# Reading a nanobody interface on a peptidyl-prolyl isomerase

Our target is a peptidyl-prolyl cis-trans isomerase from Oomycota, possibly just one domain of it. Enzymes of this family help proteins fold by switching the peptide bond before proline between its cis and trans forms. Every structure here, and every verdict on binding, is computed; nothing has been measured at the bench.

Target: MADAAHVKKSERKVPEGWNRVESKSRPGEVYYVNKSTGEKTWKHSEMMSKANGKRKHEGDHKSKHHKEKKAKGSENDTVHVLHLLVKHAESRRPSSWRQETITRSKEVALQRLLGLRDQIVLAGMNKENEHAIRDKFEELAKVESDCSSAKRGGDLGPFGKGKMQQSFEKAAFALAVNELSEPVETESGVHIIFRLK

The binder is a nanobody, a single antibody domain that reaches its target mostly through three loops, CDR1, CDR2 and CDR3. We number residues straight along each chain, not by an antibody scheme.

Starting binder: EVQLQASGGGLVQAGGSLRLSCAASRSIISDNDMGWYRQAPGKQRELVASININGRKYYPDSVKGRFAISRDNAENTVYLQMNSLKPEDTAVYYCNTDHPVRRQFWGQGTQVTVSS

Co-folded model of the target and the binder:
Amino acid sequence: MADAAHVKKSERKVPEGWNRVESKSRPGEVYYVNKSTGEKTWKHSEMMSKANGKRKHEGDHKSKHHKEKKAKGSENDTVHVLHLLVKHAESRRPSSWRQETITRSKEVALQRLLGLRDQIVLAGMNKENEHAIRDKFEELAKVESDCSSAKRGGDLGPFGKGKMQQSFEKAAFALAVNELSEPVETESGVHIIFRLK
Amino acid sequence: EVQLQASGGGLVQAGGSLRLSCAASRSIISDNDMGWYRQAPGKQRELVASININGRKYYPDSVKGRFAISRDNAENTVYLQMNSLKPEDTAVYYCNTDHPVRRQFWGQGTQVTVSS
């Protein structure tokens, strides 16, 4: 039985609640989709981390940024997040401050969002700025997000349970403080989320 | 939570007009993007008009040029003027906030029936 990080992507374990999907836009590549949230990731390790427990963050990108603001005490009442929304033609309202009529497909919207997410992750490699992910997220949200919160860098303010669309809320409450989400799909489009508090 | 109630529906002949109303608190009307939605039997609910807090309006092609959304902050009311009505506009109409991620709570809508 094949095991370990050197196993081919098609042979890797997929935990309950996730599907492995062969990419049509990247032949020979696979990605993973959360059945309940629609969350997608190309990284097997990220899928396994989210499947095993919410308190284990991605060890590689945050292990050297030990902060007093660790998320352990804030999971019950409210969260405070930034989000970046890319709309598509099938969005409930395919229009935004950026574009009167949004015509891009859902697949194009997801690829655009993933490109933006990659820039944010890359910015987070700057160990000199402990807020590098937040700062880059806000910068990109201000110019790229199809939500009116773009003018506030994607800031939605604090909210409790019962206030947001189910998939968005589930994803937001699952984040640790200072964690960047995988893509999240709603009726409005595709999002990434960053938890401030 | 808070549910917004639409009113002003009724039976109308094709080609006719109706004006729907949605009254709410001032803070709901002025602090939120507002939308009109409709649902015909066996179909999914769809947005037919929205107005953001800055006044930008949106209409899908199926109603563009025939429907007009407006907001009256002094009366704390959002309106939907529906002109040149067609039988395919027959549906229950709802008003609600039009926020990309906030959960929507649906109240009773108002029935619009357009006879051919």

How does it sit? In the model, CDR3 lies along the target. Val101 and Arg103 pair backbone to backbone with target Gln165 and Lys163, Val101 nestles against Leu156, Met164 and Phe168, and Pro100 rests on Leu85 and Cys147. Beside it, Asp98 forms salt bridges with Arg92 and Arg93. CDR2 covers the target loop from Arg93 onward: Ser50 hydrogen-bonds to Arg93, and Tyr58 lies against Arg93, Pro94 and Ser95. From the framework, Leu47 also touches Arg93, and Glu1 pairs with Lys163.

This design is our first reference. Each mutant is compared with the reference of the moment, and replaces it only if it is predicted to bind better.

## 1. R56K

Arg56 sits in CDR2, in light contact with the target's Arg93, Ser96, Trp97 and Glu100. The substitution R56K keeps the positive charge but changes the group that carries it. I'm worried it might wreck binding. Should I be?

Yes, to a degree: binding is predicted to worsen, and the reference stays. Lys56 keeps only slight contact with Ser96 and Trp97, while neighbouring Tyr58 lets go of Arg93 and Pro94. Since the charge is unchanged, the likelier culprit is the different shape of lysine, which no longer reaches Glu100.

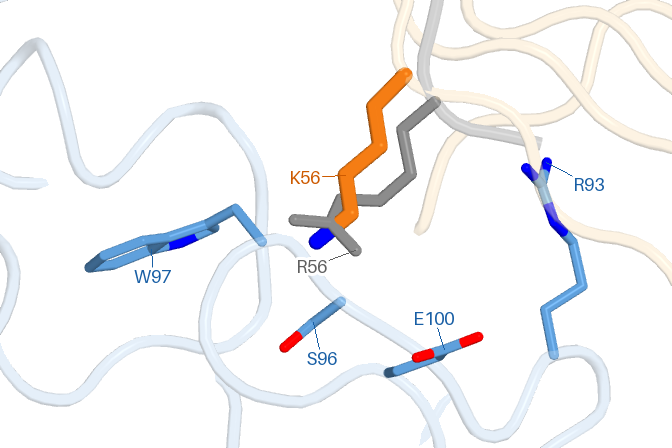
R56K in close-up, with the old side chain in gray, the new one in orange, and target residues Arg93, Ser96, Trp97 and Glu100 in blue. Each close-up shows one of several predicted models, with close polar atoms joined by dashes; a bond that most other predictions lack is treated as absent in the text.

## 2. H99D and V101F

Now two substitutions together, both in CDR3. His99 offers a backbone hydrogen bond to the target's Arg92. Val101 fills a greasy spot by Leu156, Met164 and Phe168, and pairs through its backbone with Gln165. What is the effect of H99D plus V101F on binding to the target?

Negative, and strongly so, by prediction; the reference stays. Yet both backbone links survive, and Phe101 even adds contacts with His83 and Cys147. The losses lie elsewhere: Glu1 releases Lys163, and Ser50 its hydrogen bond to Arg93. Perhaps the bulk of phenylalanine disturbs the fit, but the contacts don't settle it, and the pair can't be untangled.

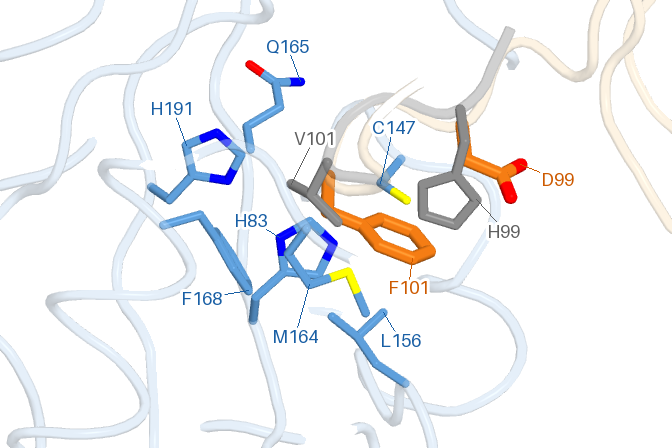
H99D and V101F in close-up, with target residues His83, Cys147, Leu156, Met164, Gln165, Phe168 and His191.

## 3. R103V

Arg103, late in CDR3, pairs backbone to backbone with the target's Lys163, and its side chain rests on Lys163 and Met164. Suppose we trade it for a short, greasy valine. My supervisor asked me to check this one: is the R103V mutant a better binder than the reference?

No, the two are predicted to be on par, so the reference stays. Val103 keeps the backbone pairing and both side-chain neighbours; the one loss is Val101's contact with Leu156. The likely lesson is that this spot doesn't need arginine's charge, which sits next to a lysine anyway.

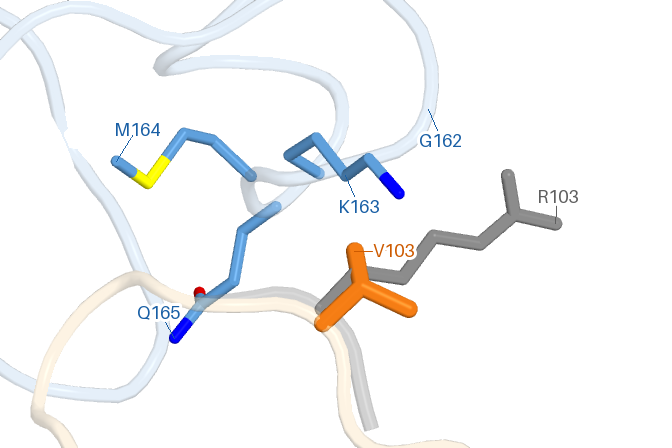
R103V in close-up, with target residues Gly162, Lys163, Met164 and Gln165.

## 4. N52S

Asn52 is in CDR2, and in the reference it has no lasting contact with the target. The substitution N52S makes it smaller while keeping it polar. How would you characterise its effect on binding?

Favourable: binding is predicted to improve, and this mutant becomes the reference. Ser52 now sits against the target's Trp97. Nearby, Asn54 also touches Trp97 and hydrogen-bonds to its backbone, and Asp31 in CDR1 forms a salt bridge with Lys151. Two contacts go: Glu1 with Lys163, and Val101 with Leu156. Probably the smaller side chain lets CDR2 settle more closely around the tryptophan.

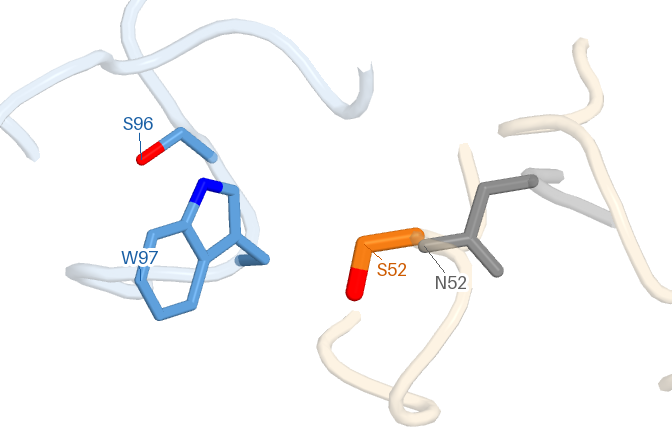
N52S in close-up, with target residues Ser96 and Trp97.

## 5. I53L

Next door in CDR2, Ile53 rests on the target's Ser148. Leucine has the same atoms, branched at a different point. I'm worried I53L might wreck binding. Should I be?

Yes, binding is expected to weaken, and the reference stays. Leu53 only grazes Ser148, and Asp31 loses its salt bridge with Lys151, even though Glu1 regains Lys163 and Val101 regains Leu156. Size and greasiness hardly change here, so the shape of the side chain probably matters.

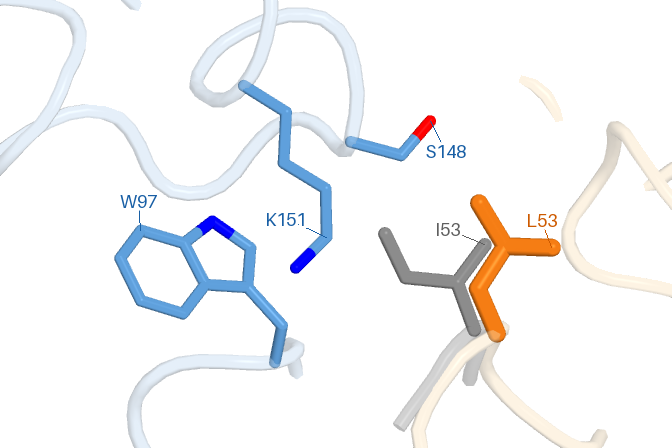
I53L in close-up, with target residues Trp97, Ser148 and Lys151.

## 6. D31L

Asp31, in CDR1, holds the target's Lys151 in a salt bridge. D31L swaps that negative charge for a greasy side chain. What is the effect on binding?

Negative, the model predicts, and the reference stays. Leu31 finds no stable partner on the target. Ile53 also slips off Ser148 and Arg56 off Gln99, while Val101 picks up Leu156. The simplest reading is that leucine has no charge with which to answer a lysine.

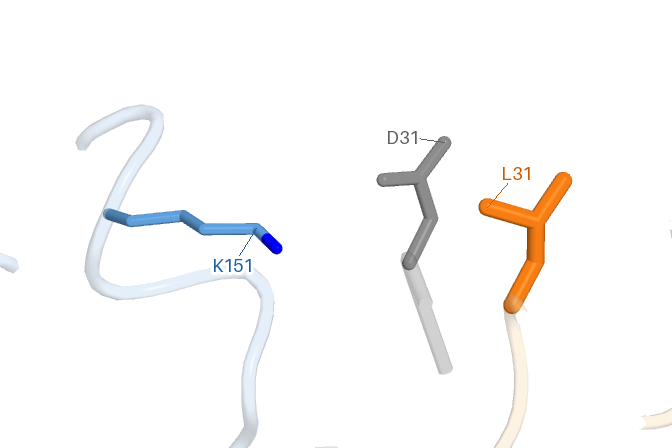
D31L in close-up, with target residue Lys151.

## 7. D33Q

A little further along CDR1, Asp33 forms a salt bridge with the target's Arg93. Glutamine is still polar, but neutral. My supervisor wants this one checked too: is the D33Q mutant a better binder than the reference?

No, it is predicted to be a much poorer one, and the reference stays. Gln33 still lies against Arg93, but the salt bridge is gone. Ser50 loses touch with Arg93 as well, and both Asn54 and Arg56 give up their hydrogen bonds to the backbone of Trp97; a new contact between Val101 and Leu156 doesn't make up for this. It seems that touching Arg93 is not enough here, and that the negative charge is what counts.

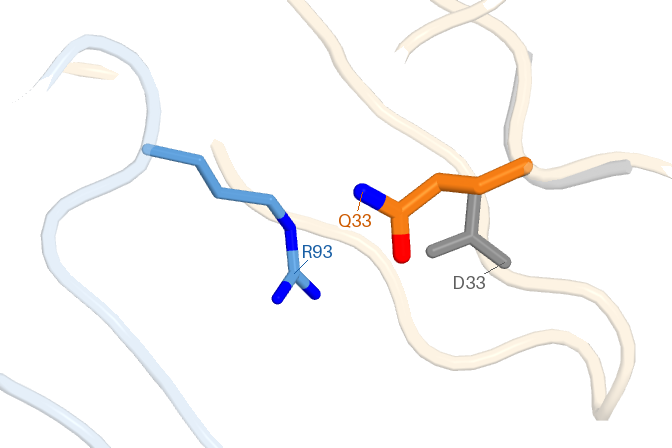
D33Q in close-up, with the old binder laid onto the new pose and target residue Arg93.

## 8. D31S and P100K

Two substitutions again. Asp31 is the partner of the target's Lys151. Pro100, in CDR3, sits against Leu85 and Cys147 and makes a backbone hydrogen bond to Ser188. D31S removes a charge, and P100K brings in a long, positive side chain. How would you characterise the pair's effect on binding?

Unfavourable: binding is predicted to suffer badly, and the reference stays. The model doesn't place this mutant reliably, so its new contacts can't be read. A charged lysine is probably a poor match for the greasy surface of Leu85, but losing Asp31 may also play a part, and nothing here separates the two.

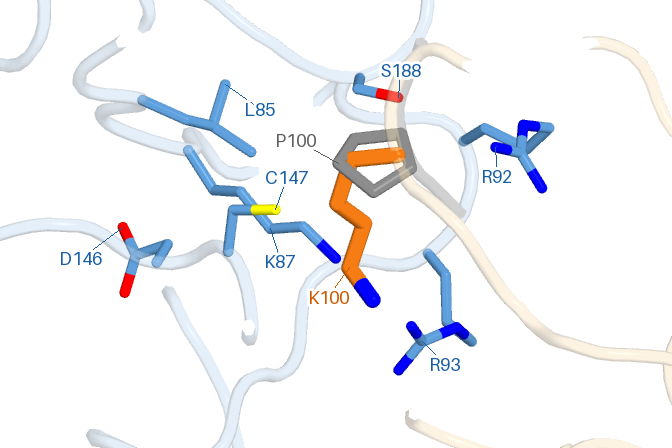
P100K in close-up, with target residues Leu85, Lys87, Arg92, Arg93, Asp146, Cys147 and Ser188.

## 9. F105H

Phe105, at the far end of CDR3, makes only passing contact with the target's Gly162. Histidine is smaller and more polar. I'm worried that F105H might wreck binding. Should I be?

No, it seems to leave predicted binding alone, and the reference stays. His105 has no lasting contact with the target, while Glu1 recovers its salt bridge with Lys163. Presumably a side chain that did so little at the interface could be exchanged at little cost.

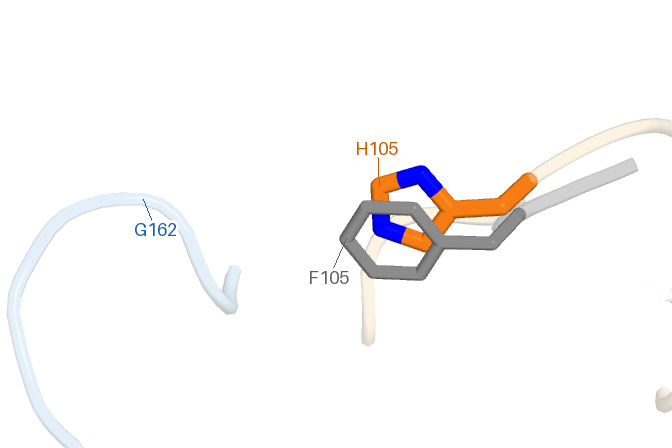
F105H in close-up, with target residue Gly162.

## 10. D33S and R102D

We return to Asp33 and its salt bridge with the target's Arg93, this time with a companion in CDR3. Arg102 touches Met164 and hydrogen-bonds through its side chain to the backbone of Leu156, though it also lies near Arg152, a like charge. What is the effect of D33S plus R102D?

Negative, and by a wide margin in the prediction; the reference stays. Ser33 merely skims Arg93, and Asp102 has only loose contacts with Arg92, Lys163, Met164 and Gln165. Asp31, Ile53 and Arg56 lose Lys151, Ser148 and Gln99 in turn, while Val101 gains Leu156. Loss of the charge at position 33 is a plausible cause, in line with D33Q, but the share owed to R102D is unknown.

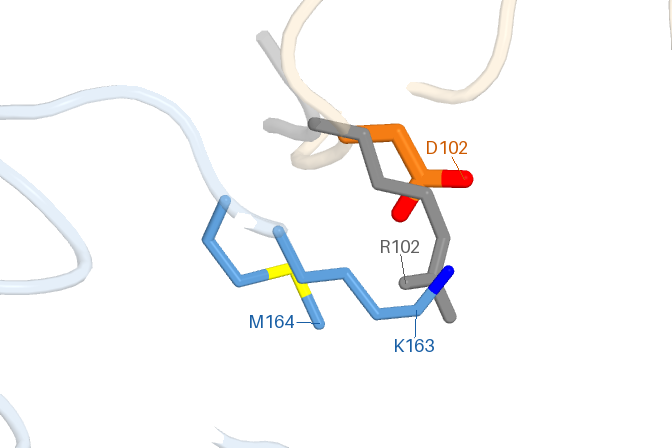
R102D in close-up, with the old binder laid onto the new pose and target residues Lys163 and Met164.

## 11. S50Y

Ser50, in CDR2, is a small residue that touches the target's Arg93 and hydrogen-bonds to it. Tyrosine can also form hydrogen bonds, and its ring could lie on an arginine. So, for my supervisor once more: is the S50Y mutant a better binder than the reference?

No, it is predicted to be far poorer, and the reference stays. Tyr50 does touch Arg93, and Tyr37 gains a hydrogen bond to it, while Gln104 meets Arg92. But Asp33 loses its salt bridge with Arg93, Asp31 loses Lys151, and Ile53 leaves Ser148. Tyrosine is probably too large for this spot and displaces better partners.

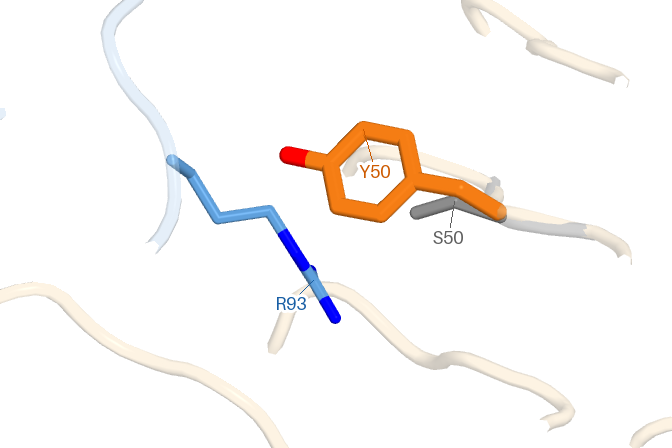
S50Y in close-up, with the old binder laid onto the new pose and target residue Arg93.

## 12. R103I

Back to Arg103. In the present reference it touches the target's Gly162, Lys163 and Met164, pairs with Lys163 through its backbone, and hydrogen-bonds through its side chain to the backbone of Met164. Isoleucine can't make that last bond. How would you characterise the effect of R103I?

Favourable: binding is predicted to improve, and this mutant becomes the reference. Ile103 keeps the backbone pairing and its contacts with Lys163 and Met164, though Val101 moves off His83. A greasy side chain probably suits Met164 and spares Lys163 a like charge. Valine, tried on an earlier reference, only held level, so the extra bulk of isoleucine may help.

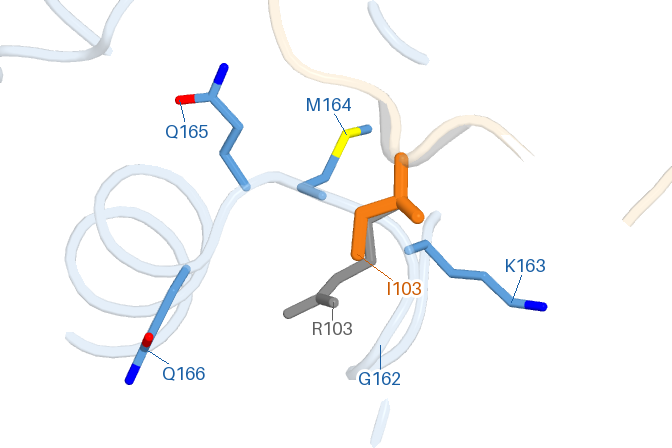
R103I in close-up, with target residues Gly162, Lys163, Met164, Gln165 and Gln166.

## 13. R56Q

Arg56 is now more involved than it was at the outset. It touches the target's Trp97, Arg98, Gln99 and Glu100, and its side chain hydrogen-bonds to the backbone of Trp97. I'm worried that R56Q might wreck binding. Should I be?

Yes, binding is predicted to worsen, and the reference stays. Gln56 still touches Trp97 and Glu100, but loses Arg98, Gln99 and the hydrogen bond. That missing bond is the likeliest reason, since glutamine, though polar, doesn't replace it in the model.

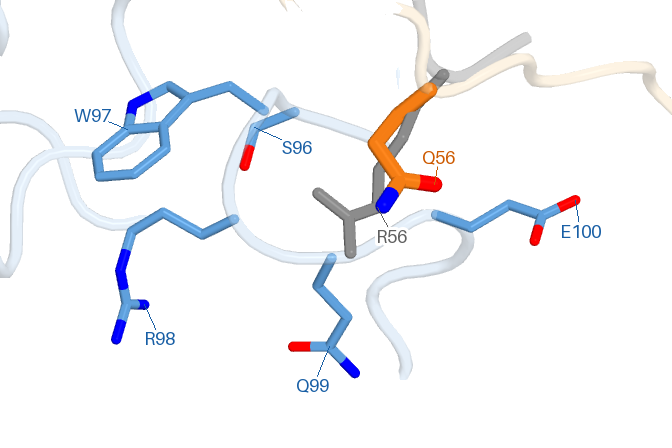
R56Q in close-up, with target residues Ser96, Trp97, Arg98, Gln99 and Glu100.

## 14. S50R

Position 50 again, where Ser50 rests against the target's Arg93. This time the newcomer is long and positively charged. What is the effect of S50R on binding?

Negative, and heavily so in the prediction; the reference stays. Arg50 ends up close to Arg93, like charge beside like charge. Leu47 loses Arg93, Ser52 loses Trp97, and Asn54 loses its hydrogen bond to the backbone of Trp97. Asp31 finds Arg152, and Val101 gains His83 and Leu156, without rescuing the mutant. Repulsion between the two arginines probably contributes.

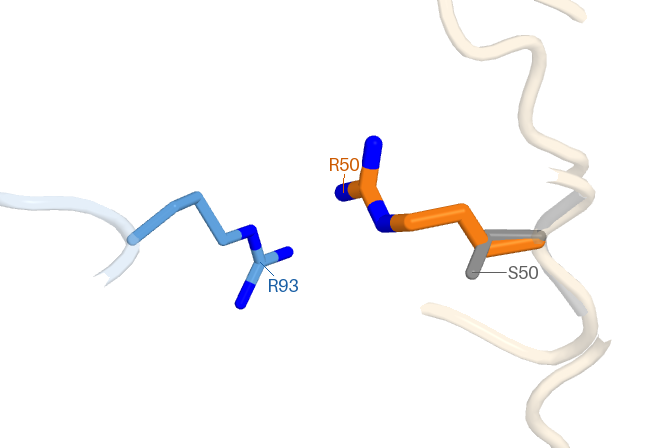
S50R in close-up, with the old binder laid onto the new pose and target residue Arg93.

## 15. S50A and R56N

Two CDR2 positions we know, changed together. Ser50 touches the target's Arg93; Arg56 runs along Trp97 to Glu100 and hydrogen-bonds to the backbone of Trp97. S50A trims one, and R56N shortens the other and removes its charge. My supervisor's question again: is this mutant a better binder than the reference?

Yes, it is predicted to be the better binder, and it becomes the reference. Ala50 still touches Arg93. Asn56 hydrogen-bonds through its side chain to the backbone of both Ser96 and Trp97, and keeps Glu100. Ser52 gains a hydrogen bond to Arg93, and Lys57 a backbone one to Glu100, while His99 loses its own to Arg92. The new hydrogen bonds in CDR2 may explain the gain, but we can't say which substitution earns it.

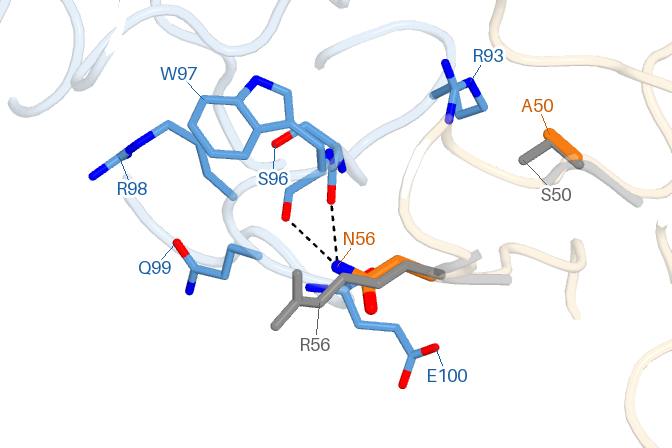
S50A and R56N in close-up, with target residues Arg93, Ser96, Trp97, Arg98, Gln99 and Glu100.

## What this target wants from a binder

The last reference is the best design overall. It carries N52S, R103I, S50A and R56N, and is predicted to bind far better than the starting design.

Final binder: EVQLQASGGGLVQAGGSLRLSCAASRSIISDNDMGWYRQAPGKQRELVAAISINGNKYYPDSVKGRFAISRDNAENTVYLQMNSLKPEDTAVYYCNTDHPVRIQFWGQGTQVTVSS

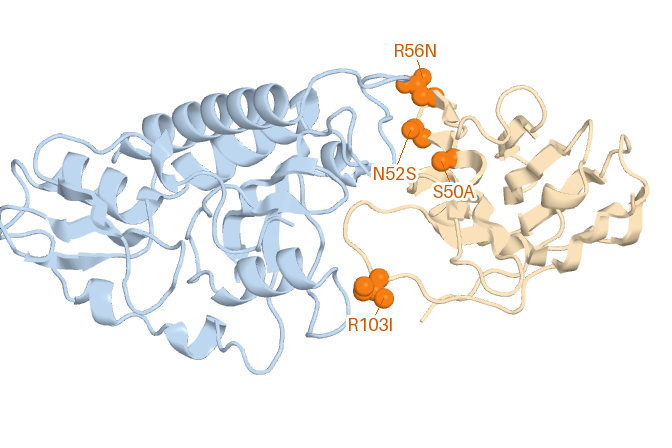
The whole final complex, with the target in pale blue, the binder in pale orange, and the side chains that differ from the start as orange spheres.

So what do the predictions favor? First, negative charge facing the target's basic residues. Asp33 opposite Arg93 is the clearest case, since even neutral glutamine costs a great deal; Asp31 opposite Lys151 matters too. Asp98, which bridges Arg92 and Arg93, was never varied, but it fits the pattern.

Second, a small residue at position 50. Tyrosine and arginine both do badly against Arg93, while alanine appears in a winning pair.

Third, a CDR2 that fits snugly around Trp97. Serine serves well at 52, and isoleucine beats leucine at 53. At 56, a side chain that hydrogen-bonds to the target's backbone looks useful: lysine and glutamine, which don't manage it in the models, fall short, while asparagine does and succeeds, though only alongside S50A.

Fourth, a CDR3 that keeps its backbone pairing with Lys163 and Gln165. Position 103 favors greasy isoleucine near Met164. Keeping Pro100, Val101 and Arg102 is the cautious choice, because changes there failed, but only in company with other substitutions. Phe105 seems free to vary, at least to histidine.

What should you avoid? Positive charge beside Arg93, bulk at position 50, and the loss of the aspartates in CDR1.